A glutamate at the very end of the target chain lies amid an acidic site formed by a helix, neighbouring strands and loops. The target is a DUF2262 domain-containing protein from Chitinophaga terrae, possibly a single domain of it, and the binder is an antibody Fv. All structures here were computed predictions, and all outcomes came from assessing their interfaces, with nothing measured.

Target sequence: MGLFNFFKKPLRINDEFFGPLRYIEIKGARGYFEGKGLFAPLGYETEYLIEAETSGPAEWQKEFYKNLQLEFDGYIEKIKPLITDELREEDPDIEIGDFKDEFTLVNITIPFSHTPVVRWNMAFTTIHEADHYVTVEFSGDEPVEAVLE

Starting Fv: VH: EVQLQESGPSLVKPSQTLSLTCSVTGDSTSKKKLSWIRKFPGNKLEYMGYIKSDGKTNYHPSLKSRISITRDTSKNQYYLQLNSVTTEDTATYYCARKGFDYWGQGTSVTVSS VL: DIVLTQSPATLSVTPGDSVSLSCRASQSVIFFLHWYQQKSHESPRLLIKYASTLESGIPSRFSGSGSGTDFTLSINSVETEDFGMYFCQQIQFSTRTFGGGTKLEIK

Folding the sequences together gives this model.
């Protein structure tokens, strides 16, 4: 019944680490929290989606986000070759000069499962192709694909 | 303006290899990523995979053992091969460029004895 | 495996009606969702990219909304040329899954 759903207030929490979050329910599946917060290595707010139960984000998801921030330069080094290959579809000679200046992190999906092969994503905009996004899919801490569509 | 045109046989026997060509004409976009998509009877669309300008490919996991996407840069052509076809591979096959803003007109392939 | 569920499967309307088509994902695709129209004997046509951005050349009676898992394509005052199939596609993940489609037909 769509009308009854319009009157239902969404669950909102103030998580000690992630700040204000809004829960989005998925019919027949686990939902997720939406939020935004400072991403320290870049010095600006980014959006994050946290796959979780209504009880809130798990402690390991907090550690996931902390580690992503602490190790971000290492992640950049791993993803740059994959992203460069995508950019060279338009300009074969292109090089990424300064990743942090040339890309803006717009979303991080923080996965529910705590496994060494868990799939998750980061999404960026880039100065190199306006109106397009770069998504990077990971398995654990290893990037498996970068896509510019 | 970019145009894409699929071509190949309209009938293929089970267990054979389906081979299709996508010819690209128009302005400077002929070297970009190209994807193959198919539409089954009953209007279900399936993404099959892509090939990039450097020859690297990505295939849908359900097709990875049977699919090959290649290109000929001198002819601005891209090729789809699907091995060991069955009647379940009967579909209209499309090629589409990066961004999915340009699609070919599609070519119908029937797999039948 | 990500699944996109489109509803309704068929929508029968009179020209001039306004309608909404639903696409729901089995996991979040953030806003990486495209909408396509496919008329009989034609190839798919991109209508909306990234959930809400109208593709160049598409009439303004089309609009998209939603994020995460729930997405809506809206057609304000359906015209006779709008009848056909409508598909959503996720581009967050490498499988680039399509929804099952909604058929928009004349009542």
């Amino acid at each position: 019944m769509g009308l009854f759903n319009f009157f239902k207030k969404p669950l909102r929490i103030n998580d000690e680490f992630f700040g204000p979050l809004r829960y989005i329910e998925i019919k027949g599946a686990r939902g997720y929290f939406e939020g935004k917060g400072l991403f320290a290595p870049l010095g600006y707010e980014t959006e994050y989606l946290i796959e979780a139960e209504t009880s809130g984000p798990a402690e390991w998801q907090k550690e996931f986000y902390k580690n992503l921030q602490l190790e971000f330069d290492g992640y950049i080094e791993k993803i740059k070759p994959l992203i460069t290959d995508e950019l060279r579809e338009e300009d074969p000679d292109i090089e990424i000069g300064d990743f942090k200046d040339e890309f803006t992190l717009v979303n991080i999906t923080i996965p529910f499962s705590h496994t060494p092969v868990v799939r998750w994503n980061m999404a960026f905009t880039t100065i190199h192709e306006a109106d397009h996004y770069v998504t990077v899919e990971f398995s654990g801490d290893e990037p498996v694909e970068a896509v510019l569509e | 303006e970019v145009q894409l045109q699929e071509s190949g046989p309209s009938l293929v026997k089970p267990s054979q290899t389906l081979s299709l060509t996508c010819s690209v004409t128009g302005d400077s976009t002929s070297k970009k990523k190209l994807s193959w998509i198919r539409k089954f009877p009953g209007n279900k669309l399936e993404y099959m995979g892509y090939i990039k300008s450097d020859g690297k490919t990505n295939y849908h996991p359900s097709l990875k053992s049977r699919i090959s996407i290649t290109r000929d840069t001198s002819k601005n052509q891209y090729y789809l091969q699907l091995n060991s076809v069955t009647t379940e591979d009967t579909a209209t096959y499309y090629c589409a460029r990066k961004g999915f803003d340009y699609w070919g007109q599609g070519t119908s392939v029937t797999v039948s004895s | 495996d990500i699944v996109l569920t489109q509803s309704p499967a068929t929508l029968s309307v009179t020209p001039g009606d306004s309608v909404s088509l639903s696409c729901r994902a089995s996991q979040s695709v953030i806003f990486f969702l495209h909408w396509y129209q496919q008329k009989s004997h034609e190839s798919p046509r991109l209508l909306i990219k990234y959930a809400s951005t109208l593709e160049s050349g598409i009439p303004s009676r089309f609009s998209g909304s939603g994020s995460g898992t729930d997405f809506t394509l809206s057609i304000n005052s359906v015209e006779t040329e709008d009848f056909g199939m409508y598909f959503c596609q996720q581009i967050q993940f490498s499988t680039r899954t399509f929804g099952g489609g909604t058929k928009l037909e004349i009542k």

Numbering runs sequentially along each chain, without an antibody scheme. Binder residues are marked VH or VL, and all others are the target's. Each step edited the reference, meaning the best design so far, and was compared with it.

The first step changed VH Asp54 to Asn in CDR-H2 and VL Phe32 to Leu in CDR-L1. The aspartate had sat near the like charges of Asp85 and Glu89, while the phenylalanine lay against Ala123, Tyr133 and Thr135. Predicted affinity rose, and both edits entered the reference. VH Asn54 hydrogen-bonded to Asp85, VL Leu32 kept only the Thr135 contact, and VH Lys32 stopped resting against Glu90. Replacing repulsion with a hydrogen bond plausibly helped, though neither edit was tested alone.

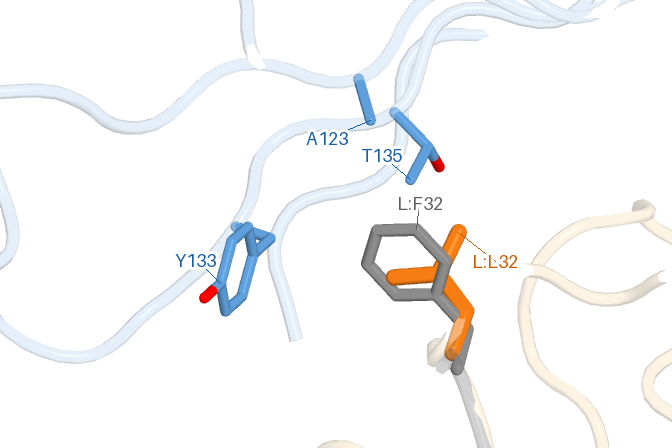
VL Phe32 to Leu beside Ala123, Tyr133 and Thr135, with the old side chain gray, the new one orange and target residues blue. The close-ups each come from a single predicted structure, whose polar contacts are dashed; the text counts only contacts that most of the models share.

Next, VH Lys98 to Tyr altered a CDR-H3 residue that formed salt bridges with Glu90 and Glu129 and leaned on Leu148. The variant was far less likely to bind, by the model, and was dropped. No reliable binding arrangement emerged, so there were no new contacts to read. A bulky, neutral ring was presumably a poor substitute for a positive charge among glutamates.

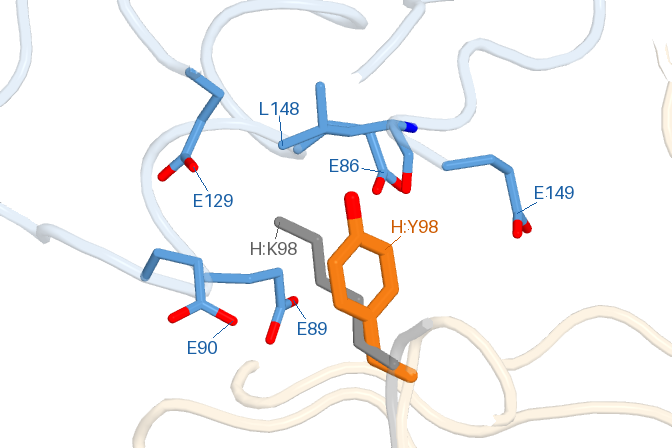
VH Lys98 to Tyr, with Glu86, Glu89, Glu90, Glu129, Leu148 and Glu149.

VL Ile91 to Thr changed a CDR-L3 side chain that rested against the terminal Glu149. The edit was predicted to be harmless but no improvement, so the reference stood. The threonine only grazed Thr135 and Glu149, while VH Lys98 gained contact with Glu149 and VL Ile30 with Leu49. These gains may have offset the looser fit.

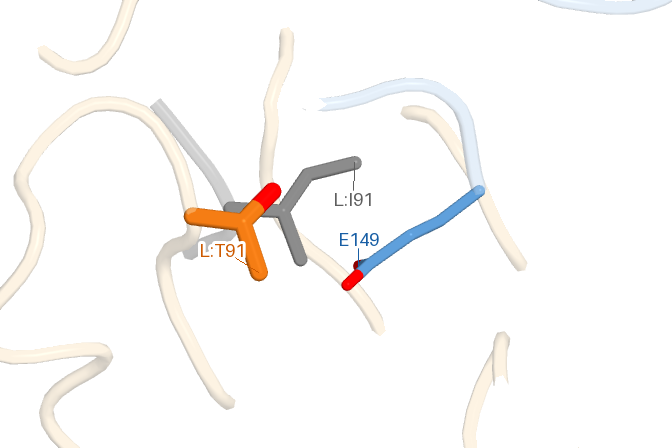
VL Ile91 to Thr, next to Glu149.

The fourth step combined VH Lys33 to Leu in CDR-H1 with VL Ser94 to Gln in CDR-L3. The lysine had salt bridges to Glu86 and Glu149 and a backbone hydrogen bond with Glu89, whereas the serine just brushed Glu137 and Glu145. Predicted affinity fell sharply, and both edits were discarded. The model could not place this Fv with confidence. Losing the lysine's charge seemed the likelier cause, but the glutamine could have contributed.

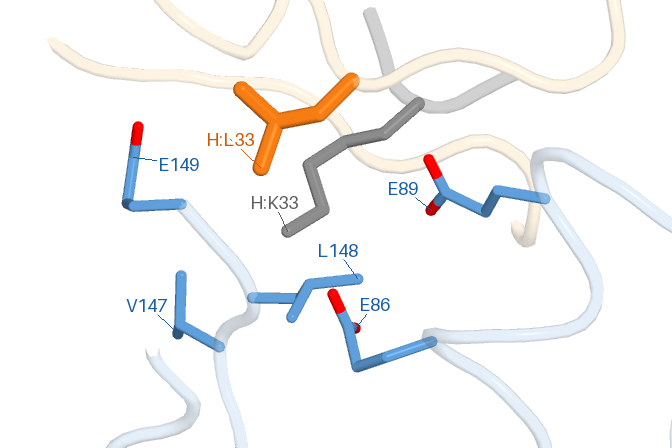
VH Lys33 to Leu, with Glu86, Glu89, Val147, Leu148 and Glu149.

In CDR-L1, VL Phe31 to Asp replaced a ring that lay against Val106 and Tyr133. This was predicted to be very harmful and was not kept. The aspartate hydrogen-bonded to Tyr133, and framework VL Thr69 met Tyr32, but VL Tyr50 lost its bond to the Tyr133 backbone. The edit probably cost hydrophobic contact while bringing negative charge to an already acidic surface.

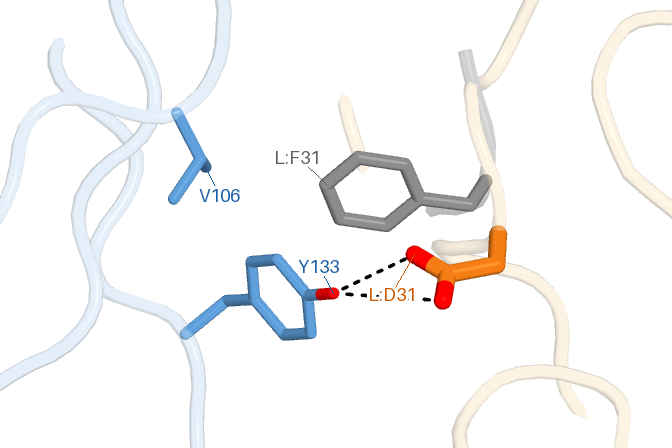
VL Phe31 to Asp, beside Val106 and Tyr133.

VH Lys33 to His edited, on its own, the residue bridging Glu86 and Glu149. Predicted affinity decreased, and the lysine stayed. Histidine kept the backbone hydrogen bond with Glu89 but neither salt bridge. VH Lys98 also lost its bridges to Glu90 and Glu129, although it gained a hydrogen bond to the backbone of Glu86, as VH Lys52 did to that of Ala146. Shorter and mostly uncharged, histidine apparently could not hold the glutamates together.

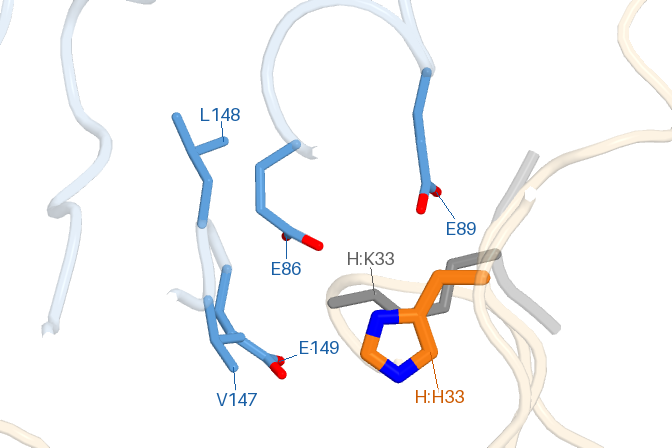
VH Lys33 to His, with Glu86, Glu89, Val147, Leu148 and Glu149.

With VH Lys98 to Gln, the partner of Glu90 and Glu129 became a neutral, flexible amide. The model rated this design less likely to bind, and it was set aside. The glutamine hydrogen-bonded to Glu86 and the Leu148 backbone and touched Glu89, while VL Gln92 lost its bond to Asn121. Neutral hydrogen bonds seemed not to repay the loss of charge pairing.

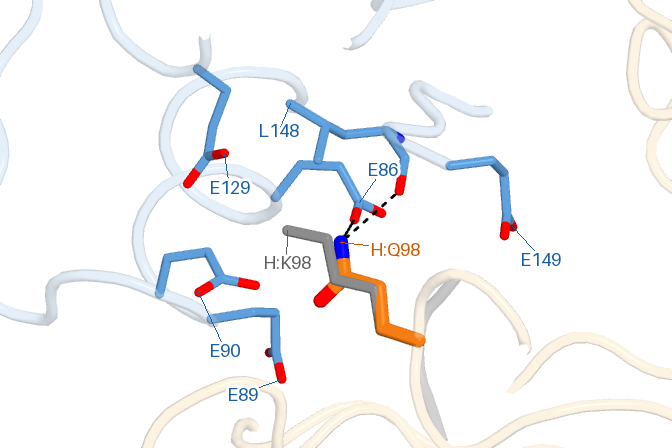
VH Lys98 to Gln, with Glu86, Glu89, Glu90, Glu129, Leu148 and Glu149.

The eighth step was VL Leu32 to Tyr, where the leucine touched Thr135. Predicted affinity dropped steeply, so leucine was retained. The tyrosine reached Ala123, Tyr133 and Thr135, just as the original phenylalanine had, so the contacts alone did not explain the result. The ring and its hydroxyl may have been awkward to bury here.

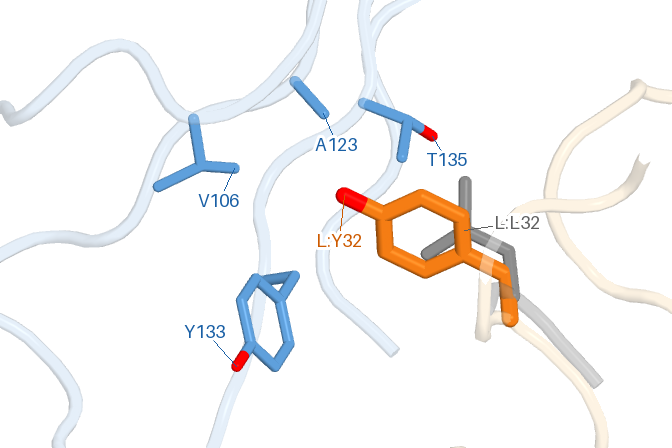
VL Leu32 to Tyr, among Val106, Ala123, Tyr133 and Thr135.

VH Lys33 to Thr put a short polar side chain in place of the link to Glu86 and Glu149. It was predicted to be harmful, and the reference was unchanged. The threonine bonded to Glu89 through both backbone and side chain, VH Ser53 settled against Glu89, and VH Lys52 gained a salt bridge to Glu145 and a bond to the Ala146 backbone. Yet the original salt bridges vanished, along with those of VH Lys98. Histidine had done the same, suggesting that the two lysines worked as a network.

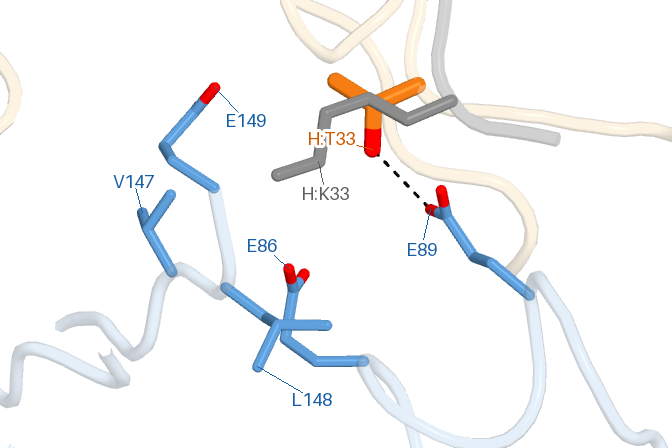
VH Lys33 to Thr, with Glu86, Glu89, Val147, Leu148 and Glu149.

Then VH Lys32 to Thr in CDR-H1 was paired with VL Ile30 to Asn in CDR-L1. The lysine had formed a salt bridge with Glu90, and the isoleucine had covered Asn107 and Thr109. Predicted affinity fell, and neither edit was carried forward. The threonine only skimmed Glu89. The asparagine stayed against Asn107 and hydrogen-bonded to it but left Thr109, while VH Phe100 gained contact with Glu149. The lost charge, the reduced nonpolar contact or both could have been responsible.

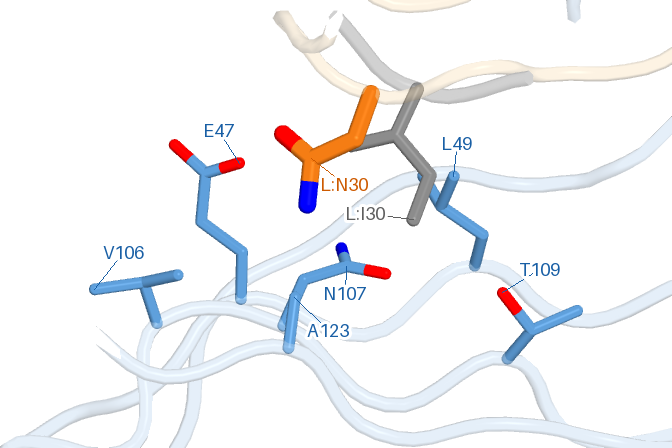
VL Ile30 to Asn, with Leu49, Val106, Asn107 and Thr109 among the target residues shown.

VL Tyr50 to Val in CDR-L2 came with VL Phe93 to Tyr in CDR-L3. The tyrosine had rested on His132 and Tyr133 and hydrogen-bonded to the backbones of Tyr133 and Glu149, while the phenylalanine hardly reached Asn121 and Glu137. A large decrease in predicted affinity ruled the pair out. The valine made no stable contact, and both VH Lys33 and VL Arg96 lost their salt bridges to Glu149. VL Tyr93 did meet Glu137, and VL Gln92 bonded to Thr109. VL Tyr50 may have helped position the target's terminus, though its edit was not isolated.

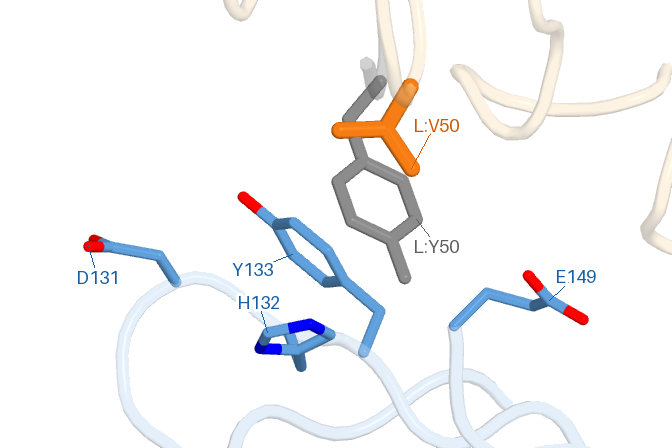
VL Tyr50 to Val, with Asp131, His132, Tyr133 and Glu149.

VH Lys98 to Phe placed a nonpolar ring where the lysine had engaged Glu90, Glu129 and Leu148. By the model, binding became much less likely, and the edit was rejected. The ring lay against Val147 and Glu149, and VL Tyr50 also pressed on Glu149, but VH Lys33 lost its Glu149 salt bridge and its backbone bond with Glu89. Together with tyrosine and glutamine, this suggested that the position needed charge and tolerated aromatic bulk especially badly.

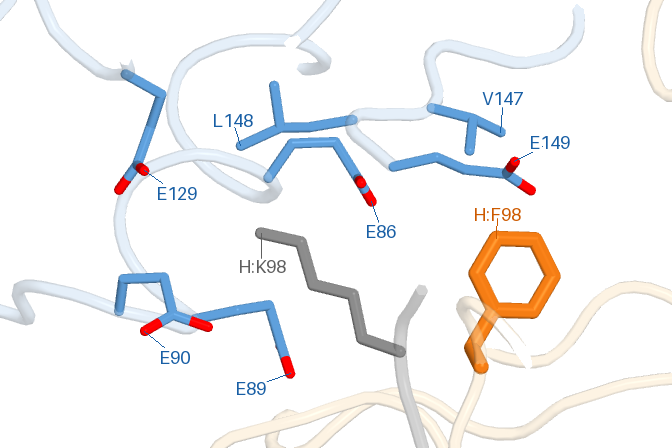
VH Lys98 to Phe, with Glu86, Glu89, Glu90, Glu129, Val147, Leu148 and Glu149.

VL Ile91 to Val removed one carbon from the side chain resting against Glu149. Predicted affinity increased, and this design became the reference. Valine kept that contact, and new ones formed between VH Lys33 and Glu89, VH Asn58 and Glu145, and VH Phe100 and Glu149. The smaller residue may have let the Fv settle closer, while preserving a nonpolar contact that the similarly sized threonine had largely lost.

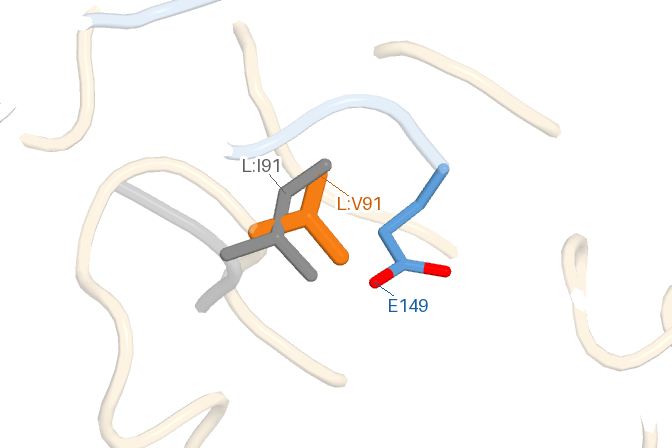
VL Ile91 to Val, next to Glu149.

VH Gly99 to Phe in CDR-H3 was tried together with VL Leu32 to Met. The glycine had scarcely touched Glu149, and in this reference the leucine lay against Tyr133. The pair was predicted to be strongly harmful and was not adopted. Methionine kept the Tyr133 contact, the phenylalanine reached Glu129, His132 and Glu149, and VL Tyr50 gained a bond to His132 and contact with Glu149. However, VH Lys33 lost its Glu149 salt bridge, and VH Tyr50 and VH Asn58 no longer rested against Glu145. The ring may have crowded the terminus, although the methionine could share the blame.

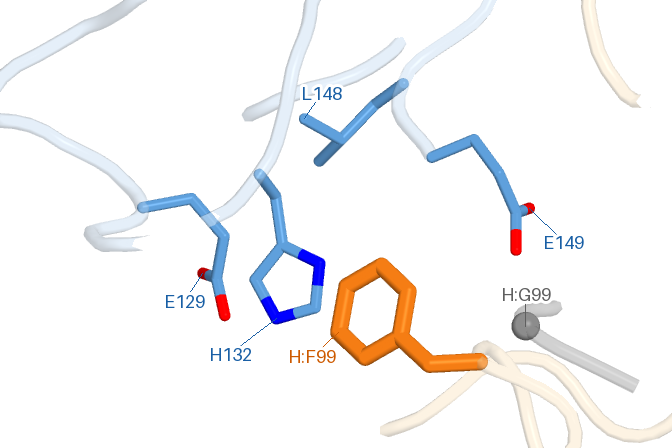
VH Gly99 to Phe, with Glu129, His132, Leu148 and Glu149.

The best design overall carried VH Asp54 to Asn, VL Phe32 to Leu and VL Ile91 to Val. Its predicted affinity was far above that of the starting Fv, and its interface was modelled with confidence.

Final Fv: VH: EVQLQESGPSLVKPSQTLSLTCSVTGDSTSKKKLSWIRKFPGNKLEYMGYIKSNGKTNYHPSLKSRISITRDTSKNQYYLQLNSVTTEDTATYYCARKGFDYWGQGTSVTVSS VL: DIVLTQSPATLSVTPGDSVSLSCRASQSVIFLLHWYQQKSHESPRLLIKYASTLESGIPSRFSGSGSGTDFTLSINSVETEDFGMYFCQQVQFSTRTFGGGTKLEIK

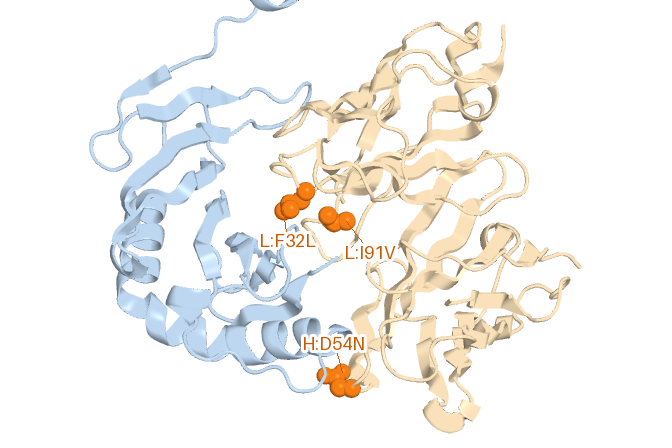
The final complex, with the target pale blue, the binder pale orange and the side chains that differ from the start as orange spheres.

Against this target, the predictions favored long, positive side chains facing the acidic residues, most clearly VH Lys33 between Glu86 and Glu149 and VH Lys98 at Glu129. VH Lys52, VH Lys56 and VL Arg96 added salt bridges but were never varied. Near Asp85, the best design used a neutral hydrogen-bond donor, VH Asn54. Around Tyr133, the predictions favored the rings of VL Phe31 and probably VL Tyr50, with leucine over tyrosine at VL position 32. Beside Glu149, they favored a small nonpolar VL Val91 and perhaps the space left by VH Gly99. They argued against neutralizing the central lysines, adding acidic side chains, or accepting extra contacts at the cost of the salt bridges to the terminal glutamate.